The target is a HEAT repeat domain-containing protein from Halobacteria.

Target sequence: MSTPFQTAVKSAVHHTTRREAIERLAERDEHRHLALLVQMGGLRGEFRRQALECLNDRNANAELEELAEDTTLEPSLQRRATDLV

Starting minibinder sequence: SLREWVEALYEAQVLMIKDGGFSPQRVLNLANALVNLMVKKAEPSEFEEIVSLFEEIIEAGKKEPLLDKKERKVLVEVLKKALKHLKKEIKEKQ

Backbone model:
């Protein structure tokens, strides 16, 4: 049985399954894992945005501040992270 | 902590390679993104620790039980490139 992070990282998995895995990461306060998903090229933007919103919902301010300063992050994600801090 | 971030990165790198749907460049890009953040935020006294942590995960990658021989070679190559990038970023910040 895969862990939530294992499921969320898979390149090909049903979108509902991935969203549920990301929700489980948030419930477990796996903030660093969520932050890595935000940075992960190859995942669809909707899931990277979901991970970012989960960080906010869980008050992961340190991770949000790091992502807001990440110049390699897609501009819309970086801007959103900045707005959330 | 720095160790917790590097351990989380290592887990992500193994999973991405085992999956097979991410190019080595995408795997490297994630490692480099974390390197950039770590060097930007680290105190100079922490640079040696970050380098040591990357050296540690390179050695772990050589014997990673979840990966086959070919996958381990890819992982080690990616992590060595990330370490080279790390050392460059440290040098430029000093």
């Amino acid at each position: 049985m895969s862990t939530p992070f294992q499921t969320a990282v898979k390149s090909a998995v049903h979108h509902t399954t991935r969203r549920e895995a990301i929700e489980r990461l948030a419930e477990r306060d796996e903030h660093r894992h969520l932050a890595l998903l935000v940075q992960m090229g190859g995942l669809r933007g909707e899931f990277r945005r979901q991970a970012l919103e989960c960080l906010n919902d869980r008050n992961a301010n340190a991770e949000l501040e790091e992502l807001a300063e990440d110049t390699t992050l897609e501009p819309s994600l970086q801007r959103r992270a900045t707005d959330l801090v | 902590s720095l160790r917790e971030w590097v351990e989380a990165l290592y887990e992500a790198q193994v999973l991405m390679i085992k999956d097979g749907g991410f190019s080595p460049q995408r795997v490297l890009n994630l490692a480099n993104a974390l390197v950039n953040l770590m060097v930007k935020k680290a105190e100079p006294s922490e640079f040696e620790e970050i380098v040591s942590l990357f050296e540690e995960i390179i050695e772990a990658g050589k014997k990673e039980p979840l990966l086959d021989k070919k996958e381990r070679k890819v992982l080690v190559e990616v992590l060595k490139k990330a370490l080279k990038h790390l050392k460059k970023e440290i040098k430029e910040k000093q």

All structures and binding outcomes described here were predicted from models of the binder with its target, rather than measured.

## Variant 1: L30I

The substitution L30I, in binder helix 2, was strongly disfavored by the calculation relative to the starting design. Leucine had rested against target L36, Q39 and M40, whereas isoleucine reached only M40. Nearby, binder F22 lost target G42 and binder R26 lost target G41. Isoleucine branches at its beta carbon, next to the backbone, a shape that probably spanned this patch poorly.

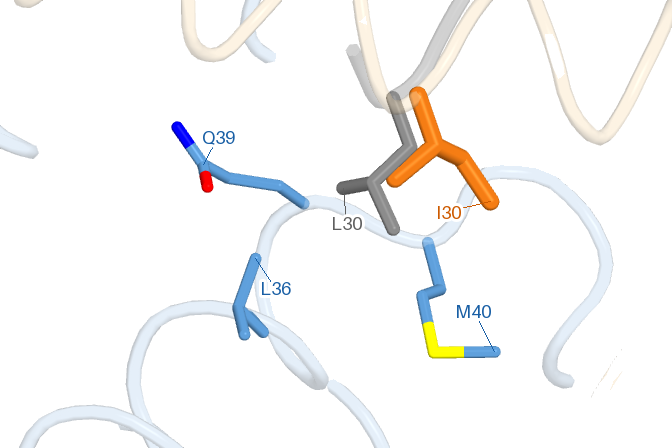
L30I beside target L36, Q39 and M40, with the old side chain gray, the new one orange and target residues blue. The close-ups each come from a single predicted structure, whose polar contacts are dashed; some don't hold up in repeat predictions, and the text doesn't count them.

## Variant 2: D19Y

In helix 1, D19Y was predicted to be highly advantageous, and this variant became the incumbent. Aspartate had contacted target K10 and S11, hydrogen bonding to the latter. Tyrosine lay against target Q6 and K10 while its backbone made hydrogen bonds to S11. Binder E11 and L15 also gained contacts at the target's N terminus. The ring plausibly covered more surface without sacrificing the polar attachment.

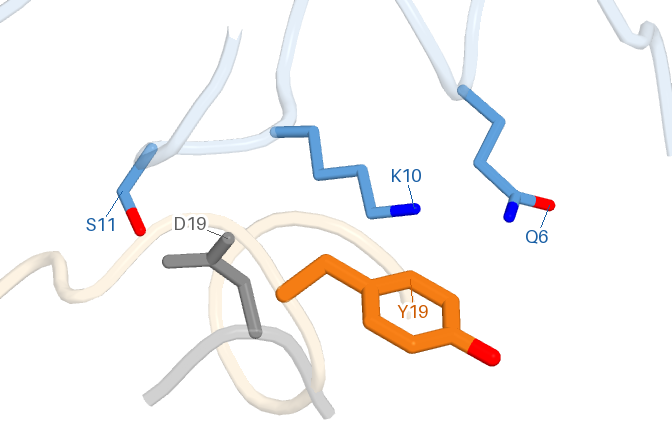
D19Y with target Q6, K10 and S11.

## Variant 3: E11I

Adding E11I to helix 1 gave a design far inferior by the score. Glutamate had touched target M1 and F5 and hydrogen bonded to H33 and the S2 backbone. Isoleucine retained only F5. The lost contacts need not be the whole cause: a short, branched hydrophobic residue may itself have suited this partly polar site badly.

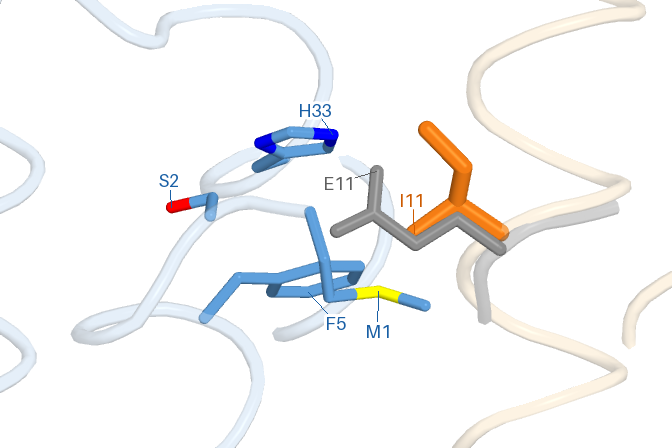
E11I with target M1, S2, F5 and H33.

## Variant 4: E4D

E4D, early in helix 1, was predicted to be tolerated, but offered no advantage and was not kept. Aspartate, though one carbon shorter, preserved both the packing and the salt bridge with target R32.

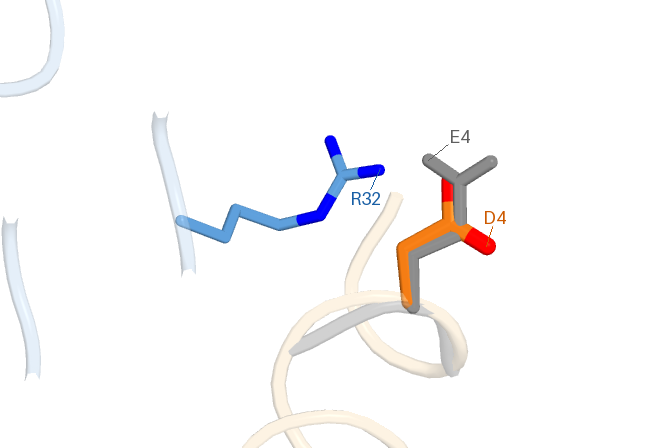
E4D beside target R32.

## Variant 5: A8F

The calculation heavily disfavored A8F in helix 1. Alanine had only grazed target F5, R32, H33 and L36. The variant could not be placed reliably on the target, so its contacts were unknown. A likely explanation is that the helix lay too close to the target here to admit a phenyl ring.

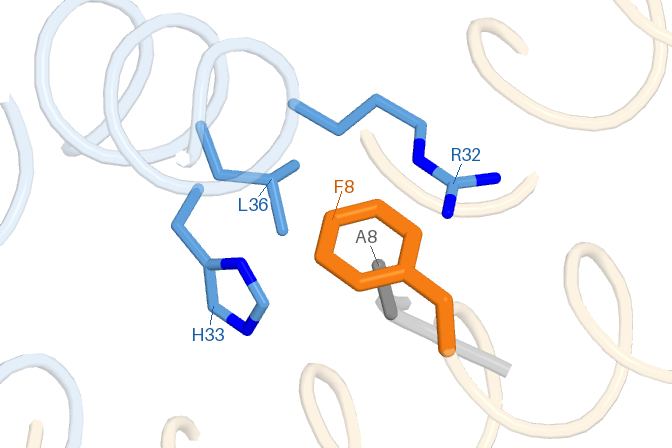
A8F with target R32, H33 and L36.

## Variant 6: K40L

With K40L in helix 2, the design was level with the incumbent by the score, and lysine stayed. Leucine packed against target E69, which lysine had only brushed, but a nonpolar group may have had little to gain beside an acidic residue.

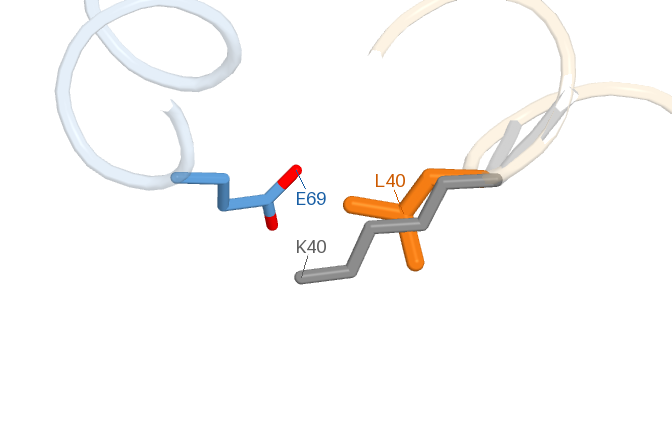
K40L beside target E69.

## Variant 7: G20V

G20V, at the end of helix 1, was predicted to be severely damaging. Glycine had made glancing contact with target V9, K10 and S11, and valine did so only with S11. Binder Y19 lost its backbone-to-backbone hydrogen bond with target S11, and binder L30 lost target M40. The added bulk probably hindered the helix's close approach to the target loop.

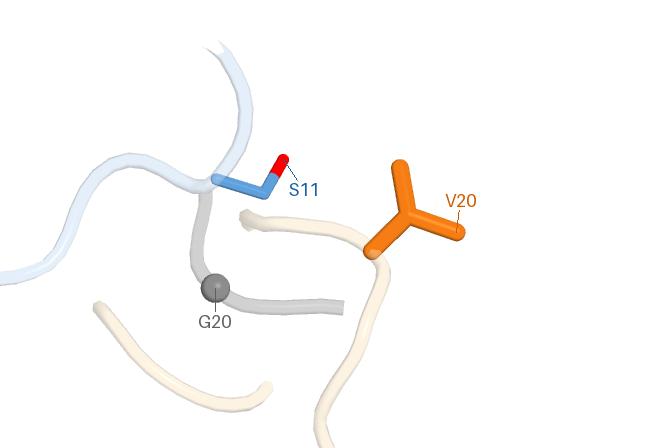
G20V near target S11, with the old binder laid onto the new pose.

## Variant 8: N36H

The calculation neither favored nor disfavored N36H in helix 2, so the incumbent stood. A marginal contact with target T72 gave way to an equally marginal one with T71, suggesting a peripheral position. Binder K40 and K41 gained contacts with target E69 and E66, respectively, without evident benefit.

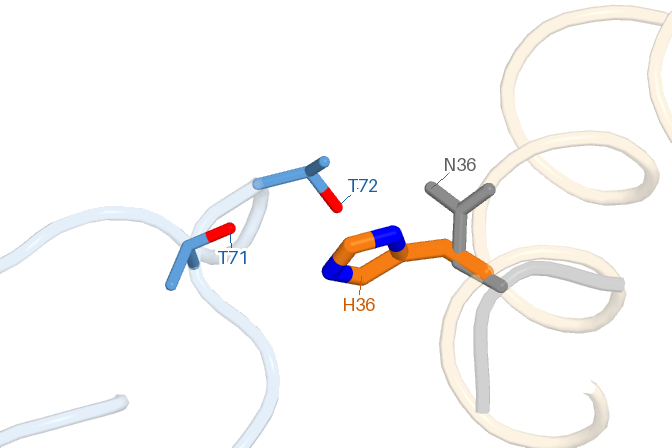
N36H near target T71 and T72.

## Variant 9: A33S

A33S, also in helix 2, was predicted to be neutral and was not carried forward. Alanine had scarcely reached target Q39, D70 and T72, while serine hydrogen bonded to T72. That bond may only have repaid the cost of taking the hydroxyl away from water.

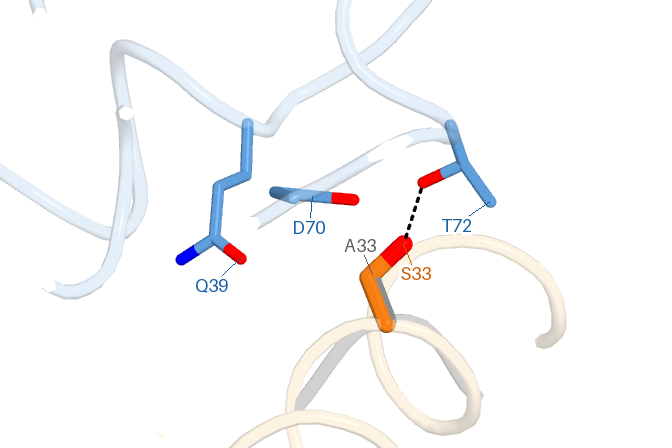
A33S with target Q39, D70 and T72.

## Variant 10: R26T

The helix 2 substitution R26T was about equal by the score, leaving the incumbent in place. Arginine had lain across target G41 and G42, whereas threonine hardly met G42. Covering these loop glycines from this position apparently contributed little.

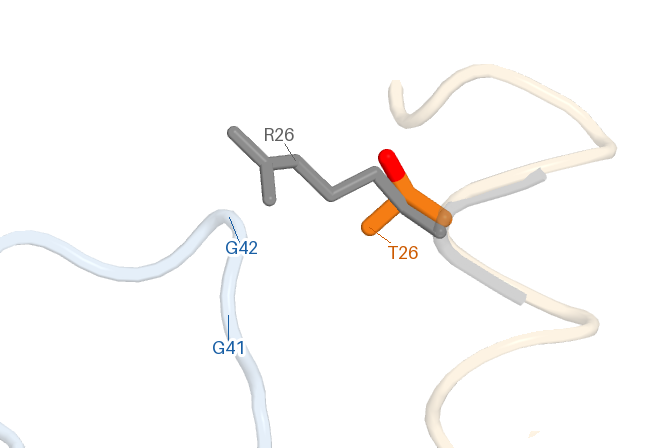
R26T with target G41 and G42.

## Variant 11: L66V

In a binder loop, L66V was predicted to be tolerated, though it was not adopted. Both side chains merely skimmed target M1, so there was little interaction to gain or lose.

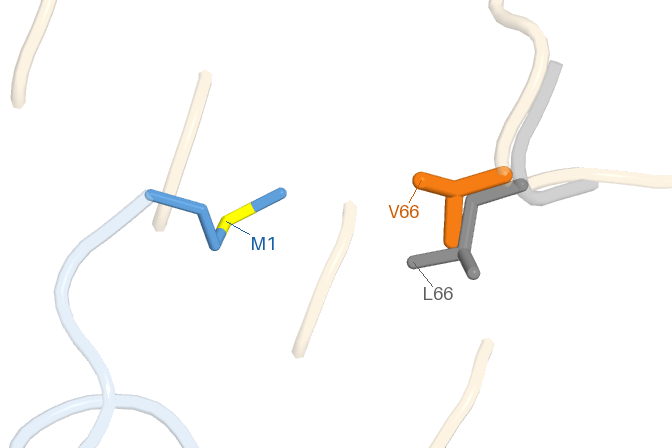
L66V near target M1.

## Variant 12: E4Q

The calculation was indifferent to E4Q in helix 1, and glutamate remained. Neutral glutamine still leaned on target R32 but formed no salt bridge, and binder W5 lost contact with target L36. The charge pair therefore seemed dispensable.

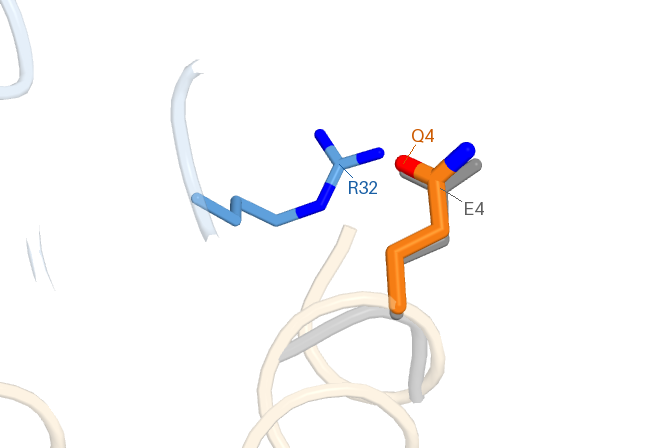
E4Q beside target R32.

## Variant 13: L30F

L30F in helix 2 was comparable to the incumbent by the score and did not replace it. Phenylalanine kept leucine's contacts with target L36, Q39 and M40. Elsewhere, binder A8, A33 and L34 gained packing, while binder E4 lost target R32 and binder W5 lost target A35. Set beside isoleucine, this suggested that reaching the whole patch mattered more than exact size.

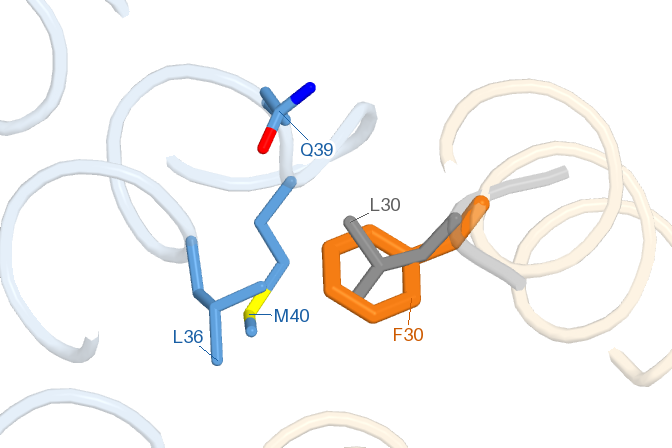
L30F with target L36, Q39 and M40.

## Variant 14: R26Y

Neither advantage nor damage was predicted for R26Y in helix 2, and arginine was retained. Tyrosine covered target G41 and G42 as arginine had. Charged, small polar and aromatic side chains had now all served about equally here.

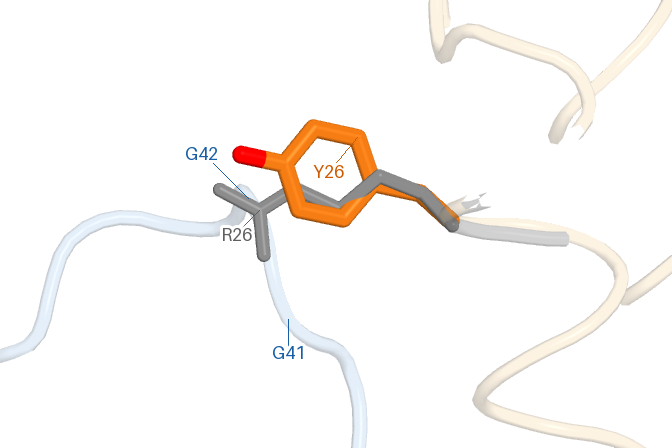
R26Y with target G41 and G42.

## Variant 15: G20S

At the end of helix 1, G20S was disfavored by the calculation, though less severely than valine. Where glycine had only skirted the target, serine packed against V9 and hydrogen bonded to its backbone. These gains did not explain the result. Both substitutions suggested a need for glycine's small size or its unusual backbone freedom.

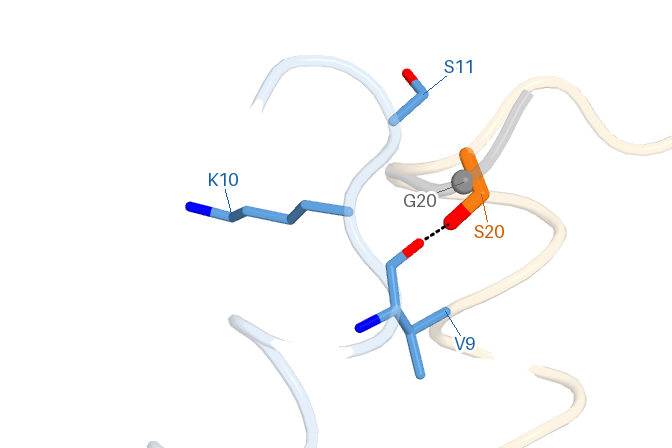
G20S with target V9, K10 and S11.

## Variant 16: L34N

L34N in helix 2 was superior by the score and joined D19Y in a new incumbent. Leucine had made minimal contact with target Q39, whereas asparagine hydrogen bonded to it. Pairing a polar side chain with this glutamine plausibly accounted for the gain, which came even though binder E4 lost its salt bridge with target R32 and binder W5 lost target A35.

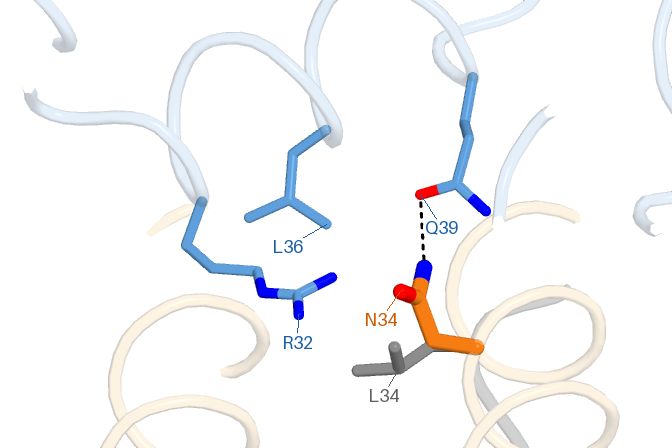
L34N with target R32, L36 and Q39.

## Variant 17: K41H

On this new background, K41H in helix 2 was predicted to be tolerated without improvement, so lysine stayed. Both residues packed against target E66. Histidine exchanged lysine's salt bridge there for a hydrogen bond to target E69, which binder L37 now also touched. The changes may have roughly canceled.

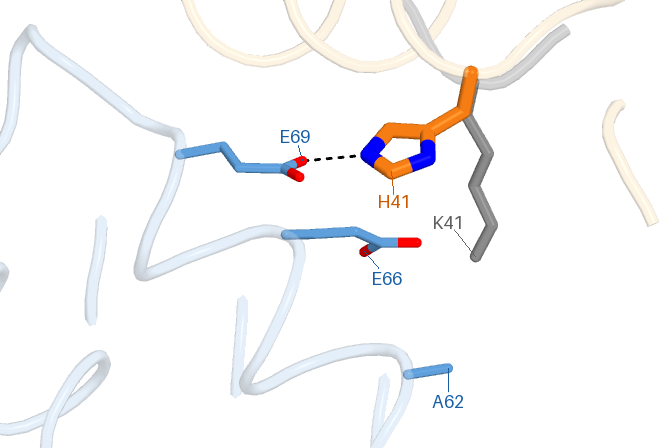
K41H with target A62, E66 and E69.

## Variant 18: E11R

The charge reversal E11R in helix 1 was on a par with the incumbent by the score and was not retained. Arginine kept target F5 but gave up M1 and the hydrogen bonds to S2 and H33, and binder L15 also lost M1. Isoleucine had shed the same contacts at position 11 and fared far worse, so those losses did not explain the difference. A long, flexible, helix-compatible side chain with a polar tip may have been what counted.

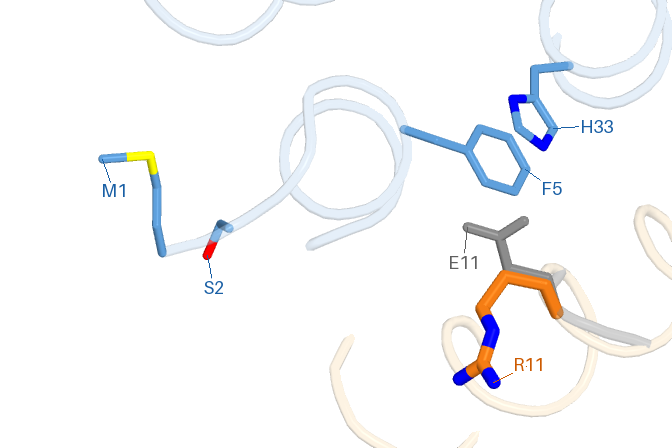
E11R with target M1, S2, F5 and H33.

## The resulting design and the target's preferences

The best design carried D19Y and L34N. It was far superior to the start by the score, and its interface was modeled with confidence.

Final sequence: SLREWVEALYEAQVLMIKYGGFSPQRVLNLANANVNLMVKKAEPSEFEEIVSLFEEIIEAGKKEPLLDKKERKVLVEVLKKALKHLKKEIKEKQ

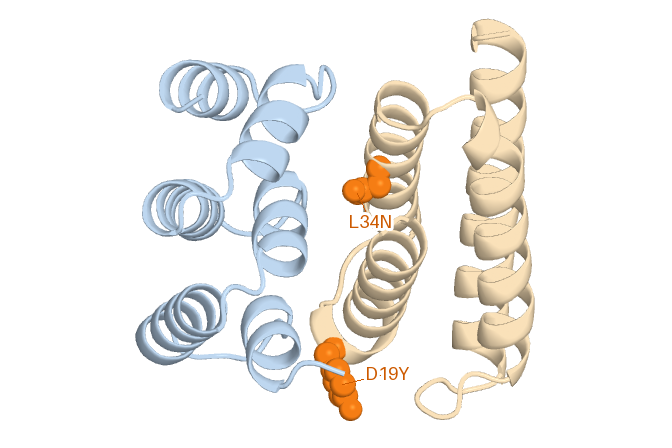
The final complex, with the target pale blue, the binder pale orange and the side chains changed by D19Y and L34N as orange spheres.

The predictions favored a binder presenting two helices with a hydrophobic center. Binder A12 and L15 covered target F5, binder M16 and F22 met target M40, and binder W5 and L37 extended the interface toward target R32, E66 and D70, although none of these positions was varied. Binder position 30 needed a side chain spanning target L36, Q39 and M40, as leucine and phenylalanine did. The calculation also favored tyrosine at binder position 19 against target Q6 and K10, asparagine at 34 to bond with target Q39, and a long polar residue of either charge at 11.

The substitutions predicted to be worth avoiding were isoleucine at binder position 11 or 30, a bulky ring in place of A8, and even a small side chain in place of G20. Binder positions 4, 26, 33, 36, 40, 41 and 66 accepted the alternatives tried, and an extra contact or hydrogen bond there did not by itself improve predicted binding.